The target was a VapC family toxin from a type II toxin-antitoxin system of Sphingomonas sp.

Its sequence: MSLLVVDASVVGPLVFEDERSTLTPAIEALIASQDCSTAAHWPLEVANLILMGVRRGRALVADAQQAFELLDGLGLALDTETGTRAWSASYQLASKHRLTLYDAAYLELAKRSSAGLLSLDKRLVEAALSEGVAVPVLP

The starting minibinder: SQKEYILEVAIRILTQRLVRLMIEYKNSGENKSEIKAKILETFRKLFKKAEELGEEYAEEALDLFAIFKKELRQ

This is the structural model for those sequences.
């Protein structure tokens, strides 16, 4: 497996210390060692996750800038077809697996790219496995 | 602090990338110049983050790079 699609769920453990778990080192290693891509809406999802964390007092306003620098430095390739697939393959996957369209877009990208999927969302992982998409084994 | 946590995550990821790129460099017959450029850029980013954490972290990064620099000449 040479390409890995990364969704927004993996960001929390990377930027919020209270989300760090025994899985986090494996997530860091996978992102460091493989070519990673993501859907076009990923920046909005992760920005919102950080915005909410700051509002809820989990981080300072200044920590957001440091988090954005980390996320930018991950070097994820942004998909250029997320929007084009929204009313077709992504919609069909969302309907079939009872996913949000936002989650289904990550699955659609992984299928279209013949990539694996790295996600902490159990429903998305279950759908990926049923579609034949490789999911990295985490400890 | 959250700032320190984020810097440590960045340093761990960049260090692992540096190790991966060094393995690629040693195993490549062509493209060594391109891989070397990526190694140097990755180190520059690593050093900047280490400096933000403190002098002892910056010194560790320089020690690590001295080892890699020796390998880059071969």
């Amino acid at each position: 497996m040479s390409l890995l699609v990364v969704d927004a769920s993996v960001v929390g453990p990377l930027v919020f210390e209270d989300e760090r778990s025994t899985l986090t080192p494996a997530i860091e290693a996978l992102i460091a060692s493989q070519d990673c891509s993501t859907a076009a809406h990923w920046p909005l999802e992760v920005a919102n996750l950080i915005l909410m964390g700051v509002r809820r007092g989990r981080a300072l306003v200044a920590d957001a800038q440091q988090a954005f620098e980390l996320l930018d430095g991950l070097g994820l390739a942004l998909d250029t077809e997320t929007g084009t697939r929204a009313w077709s393959a992504s919609y069909q996957l969302a309907s079939k697996h009872r996913l949000t369209l936002y989650d289904a877009a990550y699955l659609e990208l992984a299928k279209r790219s013949s990539a694996g999927l790295l996600s902490l969302d159990k429903r998305l992982v279950e759908a990926a496995l049923s579609e034949g998409v490789a999911v990295p084994v985490l400890p | 602090s959250q700032k320190e946590y984020i810097l440590e995550v960045a340093i761990r990821i960049l260090t692992q990338r540096l190790v991966r790129l060094m393995i690629e460099y040693k195993n490549s017959g062509e493209n060594k110049s391109e891989i070397k450029a990526k190694i140097l850029e990755t180190f520059r980013k690593l050093f900047k983050k280490a400096e933000e954490l403190g002098e002892e972290y910056a010194e560790e990064a320089l020690d690590l790079f001295a080892i890699f620099k020796k390998e880059l000449r071969q």

Every structure and binding outcome I describe was predicted by computation, and none was measured.

The first mutant, carrying K3E, Q16E and R17H in the binder, was expected to have far lower affinity than the starting design, our initial reference. In that reference, the binder's R17 hydrogen-bonded to the backbone of target G73 and L74, its Q16 lay against target A29 and A32, and its K3 against target Q66. The mutant could not be placed reliably, so I couldn't tell which mutation mattered.

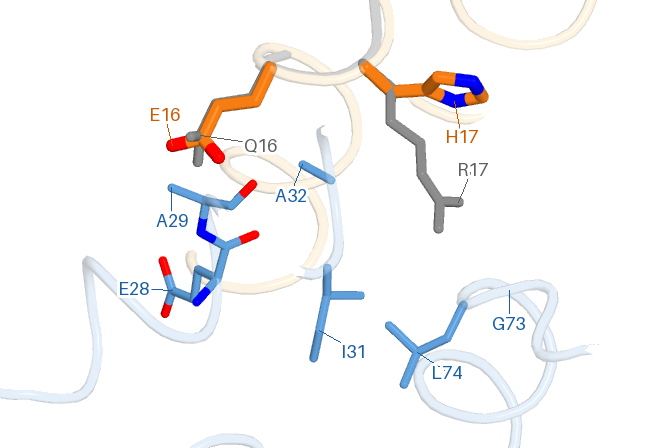
R17H and Q16E laid onto the reference pose, with old side chains gray, new ones orange and target residues, including A29, A32, G73 and L74, blue. Each close-up shows one of several predicted models, with close polar atoms joined by dashes; some don't hold up in repeat predictions, and the text doesn't count them.

With Y5F, I6L, V9L and R12L, the complex was predicted to form far less readily. No dependable pose emerged. The mutations removed the hydroxyl of binder Y5, which had hydrogen-bonded to the target's R20 and P13 backbone, and the charge of binder R12, which had paired with target E28. They also reshaped the side chains resting on target L70.

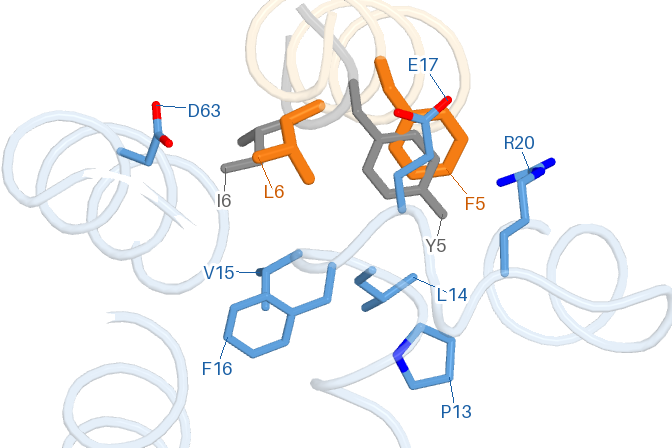
Y5F and I6L laid onto the reference pose, beside target P13, V15, F16 and R20.

What K3E, Q16R and R17S did to predicted binding was reduce it sharply. Binder R16 still lay on target A29 and A32, but E3 and S17 only grazed the target. Serine was probably too short to reach the backbone of target G73 and L74, and glutamate may have been unwelcome near the target's acidic D63.

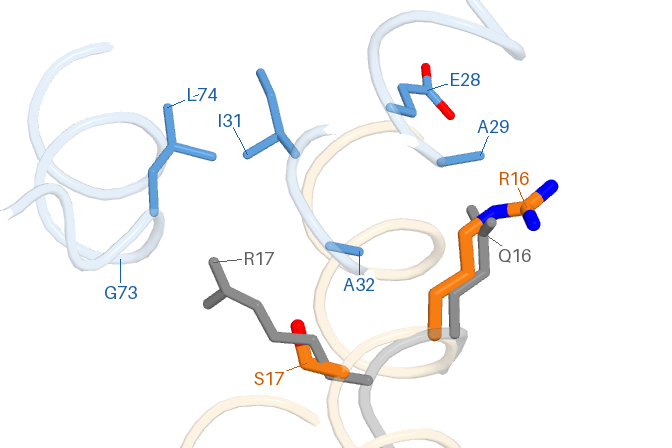
R17S and Q16R with target A29, A32, G73 and L74.

It seemed from the prediction that the Q2I, Y5R and Q16W mutant bound far less strongly than the reference. Isoleucine could not supply the side-chain hydrogen bonds that binder Q2 had made to the backbone of target V15 and E17, and Y5R replaced a ring beside target R20 with a like charge. Without a trustworthy pose, these remained only possible causes.

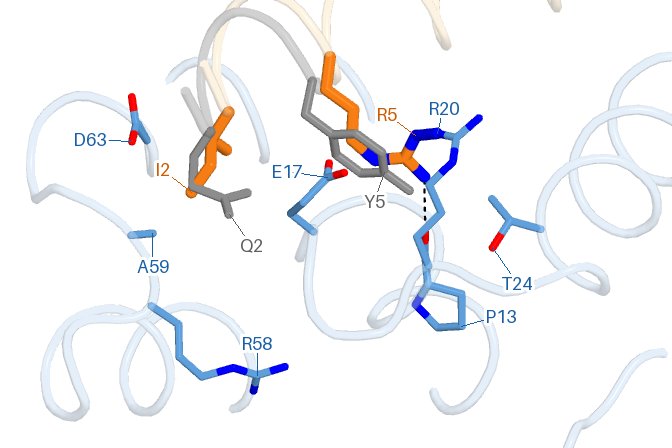
Y5R and Q2I with target P13, E17, R20, A59 and D63.

My read on L7K, A10V and Q16R was a large loss in predicted affinity. Binder V10 gained contact with target L70 and R16 kept its predecessor's contacts, while K7 scarcely reached target Q66. Binder E52 also lost its hydrogen bond to Q66, and binder Q2 left target A59. These modest changes did not clearly account for so large a drop.

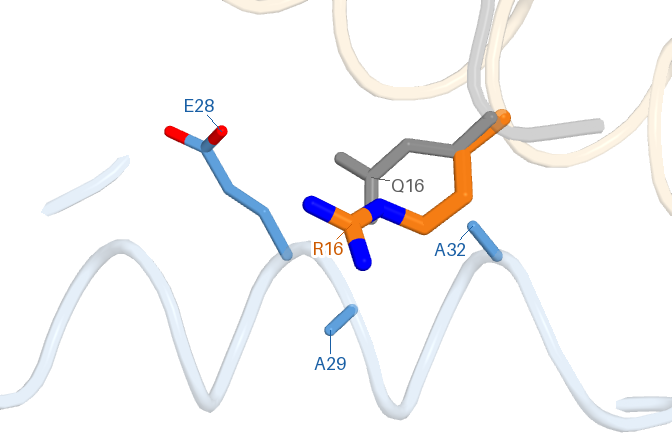
Q16R with target E28, A29 and A32.

With Q2G, L7F, V9I and I13T present, the binder's hold was expected to loosen greatly. Its position on the target became uncertain. Glycine removed the side chain that had hydrogen-bonded to the target backbone, and threonine offered less nonpolar surface where binder I13 had met target E28 and A32. Both also tend to suit a helix less well than the residues they replaced.

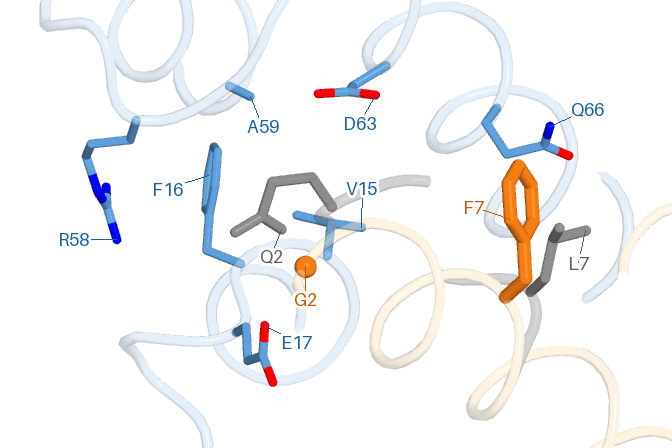
Q2G and L7F laid onto the reference pose, near target V15, E17, D63 and Q66.

Q16F, R17F and R20F in the binder were expected to lower affinity greatly. The rings all found target surface, between E28 and S33, but the hydrogen bonds to the backbone of target A32, G73 and L74 disappeared. I inferred that nonpolar contact was a poor substitute for donors facing exposed backbone. The starting design remained the reference.

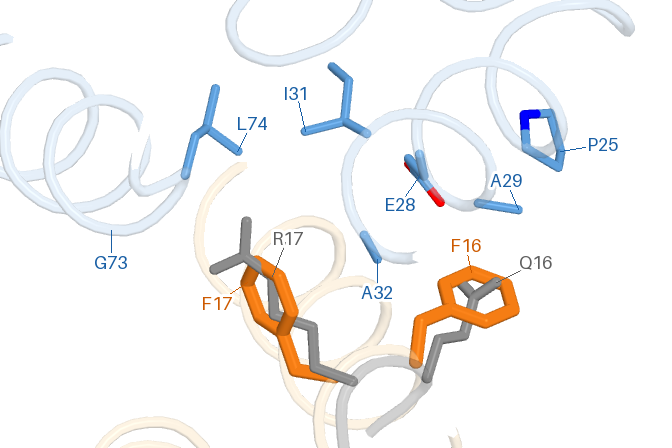
R17F and Q16F with target E28, A29, A32, G73 and L74.

Upon Q2L, V9T and E55P, the complex was predicted to form more readily, and this mutant became the reference. Binder L2 gave up glutamine's hydrogen bonds but added contact with target F16 while staying against A59 and D63. Binder T9, similar in shape to valine, kept its place on target L14 and L70 and gained a hydrogen bond to the L14 backbone. P55, in the binder's third helix, made no lasting target contact. The credit could not be divided among the three.

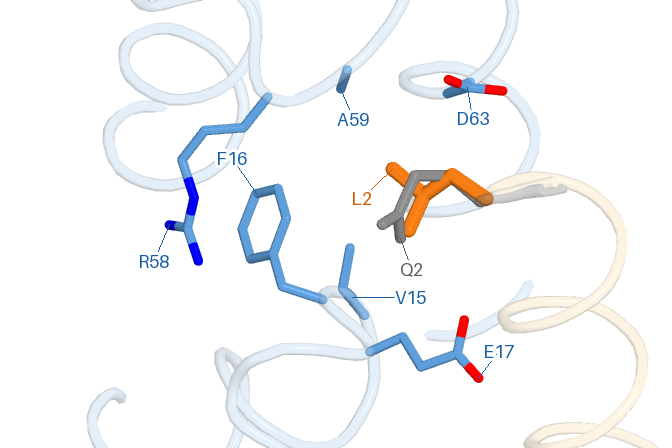
Q2L with target V15, F16, E17, A59 and D63.

What L2N, Y5F, A10M and Q16I did to computed binding, relative to the new reference, was reduce it. Binder N2 recovered the hydrogen bonds to the backbone of target V15 and E17 but surrendered leucine's packing. Binder F5 stayed in tyrosine's site without the bonds to target P13 and R20. Those losses apparently outweighed the new contacts of M10 with target E69 and L70 and of I16 with target A32.

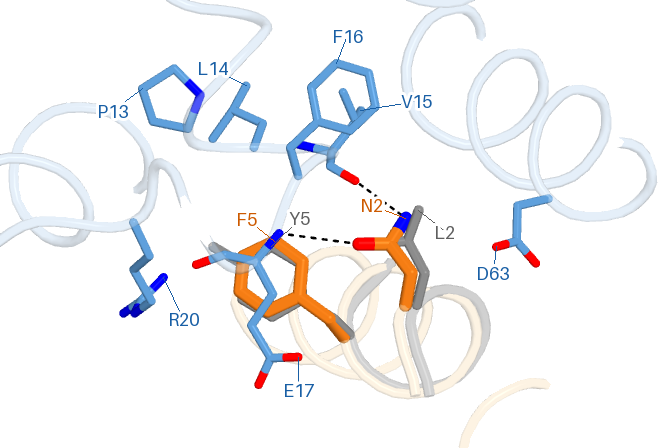
Y5F and L2N with target P13, V15, F16, E17 and R20.

The R17W, R20I and E52D mutant seemed, as modelled, to bind far less strongly than the reference. It adopted a different pose, with binder W17 against target K111, S114 and A115, binder I20 against target G132, and D52 without a steady partner. Losing the bonds from binder R17 may have helped release it from the original site.

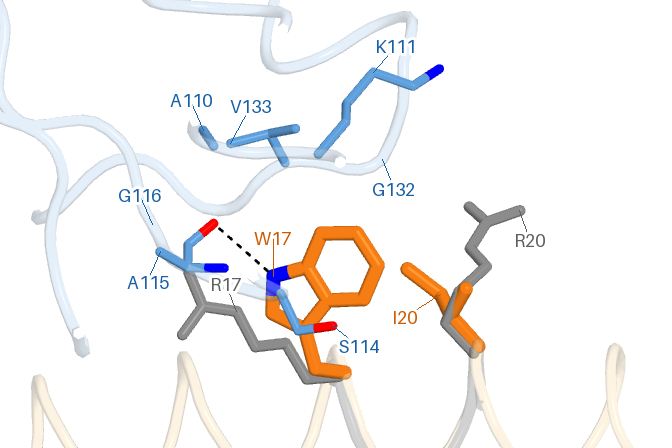
R17W and R20I, with the old binder laid onto the new pose, near target K111, S114, A115 and G132.

My read on L2I, Y5W and I6V was a steep fall in expected affinity. Each substitution looked conservative, yet each shed contacts: I2 kept only target D63, W5 only target R20, and V6 only target Q66. Tyrosine's hydrogen bonds vanished, as did the one from binder T9. That suggested this end of the helix depended on side-chain shape as well as hydrophobicity.

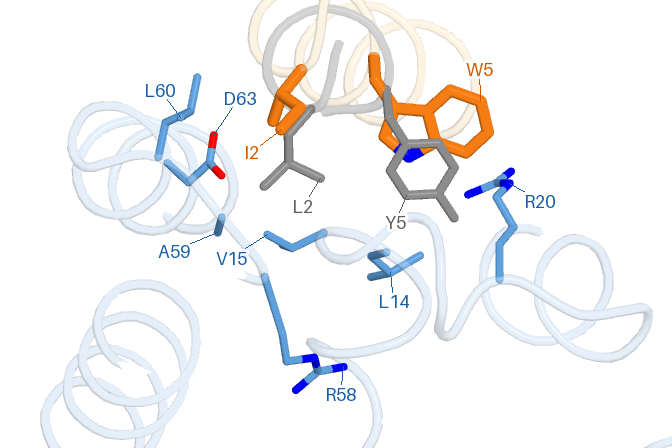
Y5W and L2I with target V15, R20, A59 and D63.

With L2F, Y5N and R17K in place, the modelled hold loosened greatly. Binder F2 touched more of the target, adding V15 and A67, and binder R20 gained a salt bridge to target D35. However, N5 traded all of tyrosine's contacts for a bond to the target's V15 backbone, K17 bonded to target L74 but not G73, and binder T9 lost its hydrogen bond. The gains evidently did not compensate.

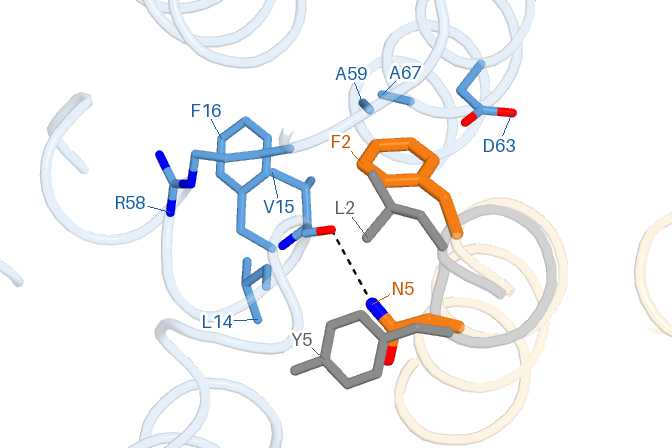
L2F and Y5N with target V15, F16, A59, D63 and A67.

K3G, A10Y, R20H and E59Q in the binder were expected to raise affinity, and all four were carried into a new reference. Binder G3 lost lysine's contact with target Q66 but made a backbone hydrogen bond to target D63, which binder I6 now touched too, perhaps because glycine allowed a closer approach. Where alanine had only brushed target L70, binder Y10 covered L70 and G73, plausibly because a target glycine leaves room for a flat ring. Binder H20 added target M1 to its contact with S33, while Q59 had no steady partner. Binder E52 lost both its bond to target Q66 and its proximity to the like-charged E69. No mutation's share was isolated.

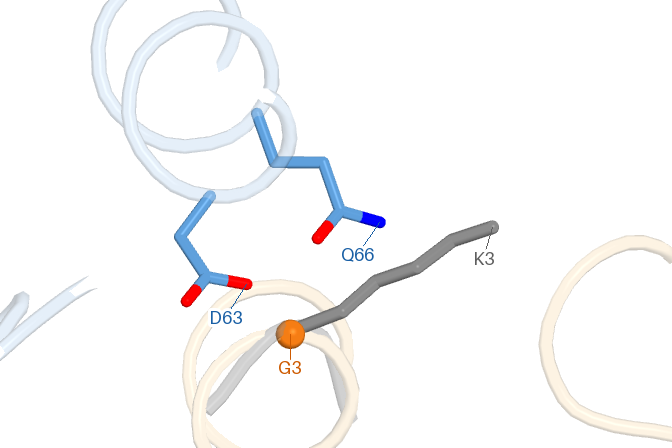
K3G with target D63 and Q66.

Upon Q16F, L18A, I67E and R73Q, the complex was predicted to form about as readily, so the reference stood. Binder F16 spread over target E28, A29 and A32, where glutamine had touched only A29. The other mutated positions had no lasting target contact before or after. More contact at position 16 brought no evident benefit in this combination.

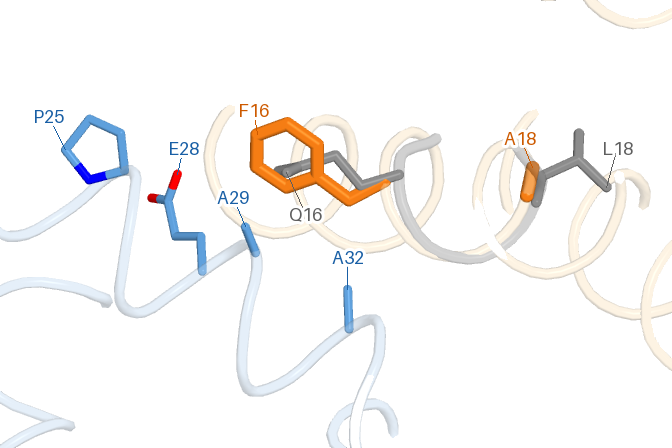
Q16F and L18A with target P25, E28, A29 and A32.

What L2M, Y10R, R17V and E24M did to expected binding was reduce it severely. Binder M2 kept leucine's contacts and added target V15, R10 exchanged contact with target G73 for a salt bridge to E69, and M24 had no steady partner. Valine could not replace the hydrogen bonds of binder R17, which in this reference reached the backbone of target I31, G73 and L74. That was my leading suspect, given the earlier mutants at this position.

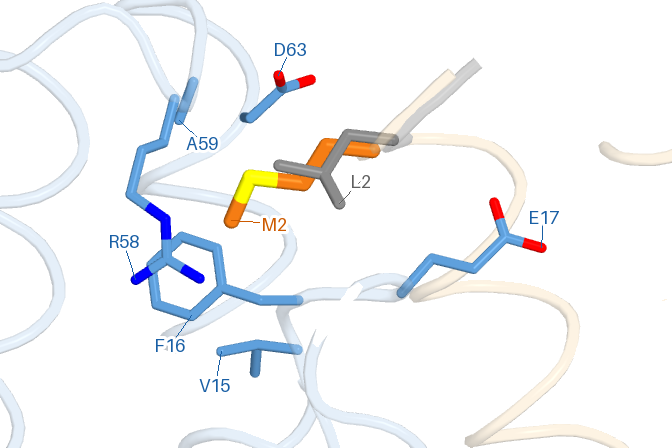
L2M with target V15, F16, A59 and D63.

It seemed that the Q16K, T42V and K45L mutant bound, in the prediction, about as strongly as the reference, and it was not kept. Binder K16 stayed on target A29 and formed a salt bridge with E28, while the second-helix mutations made no stable target contact. Surface salt bridges often barely repay the cost of displacing water, which may have applied here.

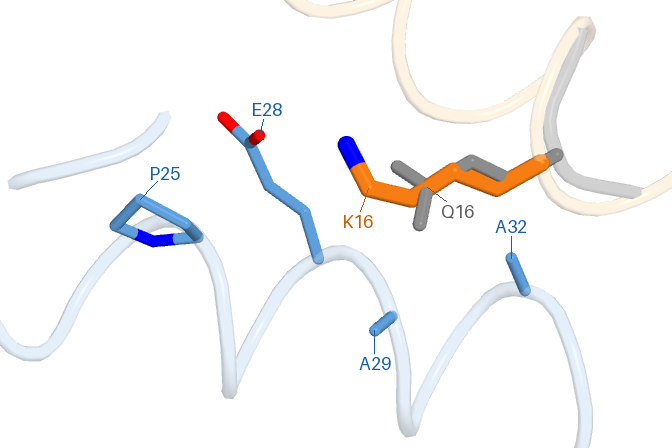
Q16K with target P25, E28, A29 and A32.

My read on Y10K, I13V and Q16M was a loss in predicted affinity. Binder K10 paired with target E69 and stayed on L70 but no longer covered G73. The smaller V13 still met target E28 and A32, and M16 lay on target E28 and A29. As with arginine at position 10, a salt bridge may have been worth less than the ring, although trimming I13 could also have contributed.

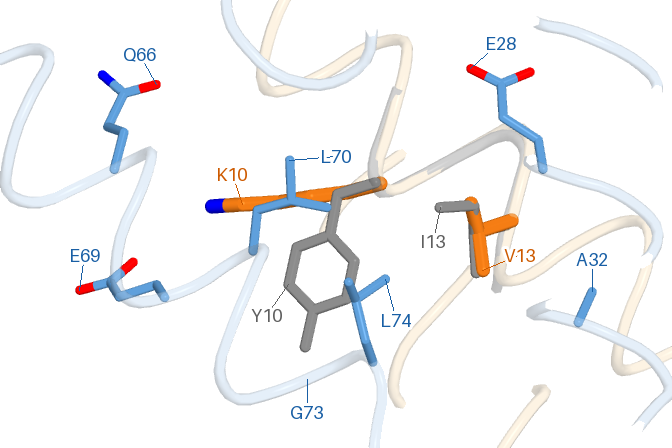
I13V and Y10K with target E28, A32, E69, L70 and G73.

With L2V, I13S and R17A present, the binder's hold was predicted to loosen drastically. No reliable pose was found. All three side chains had shrunk, presumably weakening the packing on target F16 and A32 and removing the bonds to the backbone of target I31, G73 and L74.

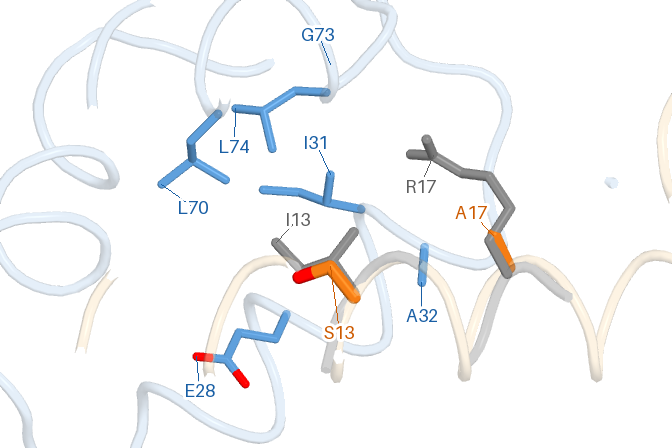
R17A and I13S laid onto the reference pose, near target E28, I31, A32, G73 and L74.

The best design therefore combined Q2L, V9T and E55P with K3G, A10Y, R20H and E59Q. It was predicted to bind far better than the start, with a confidently modelled interface.

Its sequence: SLGEYILETYIRILTQRLVHLMIEYKNSGENKSEIKAKILETFRKLFKKAEELGPEYAQEALDLFAIFKKELRQ

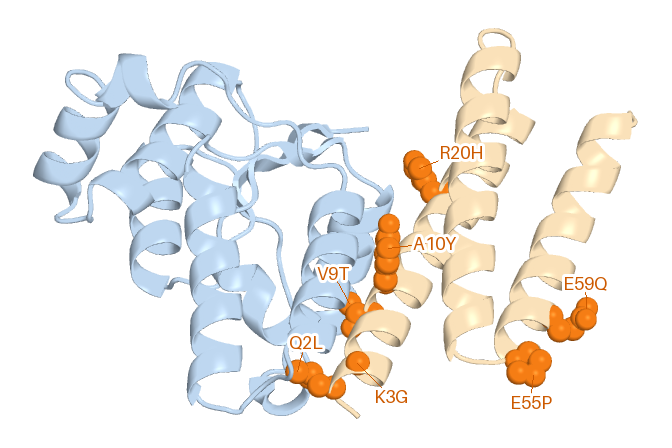
The whole final complex, with the target pale blue, the binder pale orange and side chains that differ from the start as orange spheres.

So what did this target want from a binder? The predictions favored an interface carried by the first helix, supported by a salt bridge from binder K49 to target E69. The most consistent preferences were arginine at binder position 17, donating hydrogen bonds to the backbone of target I31, G73 and L74, and tyrosine at 5, offering a ring to target V15 through E17 and a hydroxyl to target P13 and R20. Every mutant that replaced either fared worse, though always alongside other mutations.

Around these, the favored binder had leucine at 2 against target F16, glycine at 3 by target D63, isoleucines at 6 and 13 for nonpolar packing, threonine at 9 bonding to the target's L14 backbone, and tyrosine at 10 across target L70 and G73. Its R12 paired with target E28, and its H20 rested on target M1 and S33. Position 16 looked more forgiving, since mutants with phenylalanine or lysine there scored no clear gain or loss.

The predictions argued against trading the hydrogen bonds at 5 and 17 for hydrophobic bulk, shrinking the isoleucines, or assuming that an extra salt bridge or a broader contact would strengthen binding.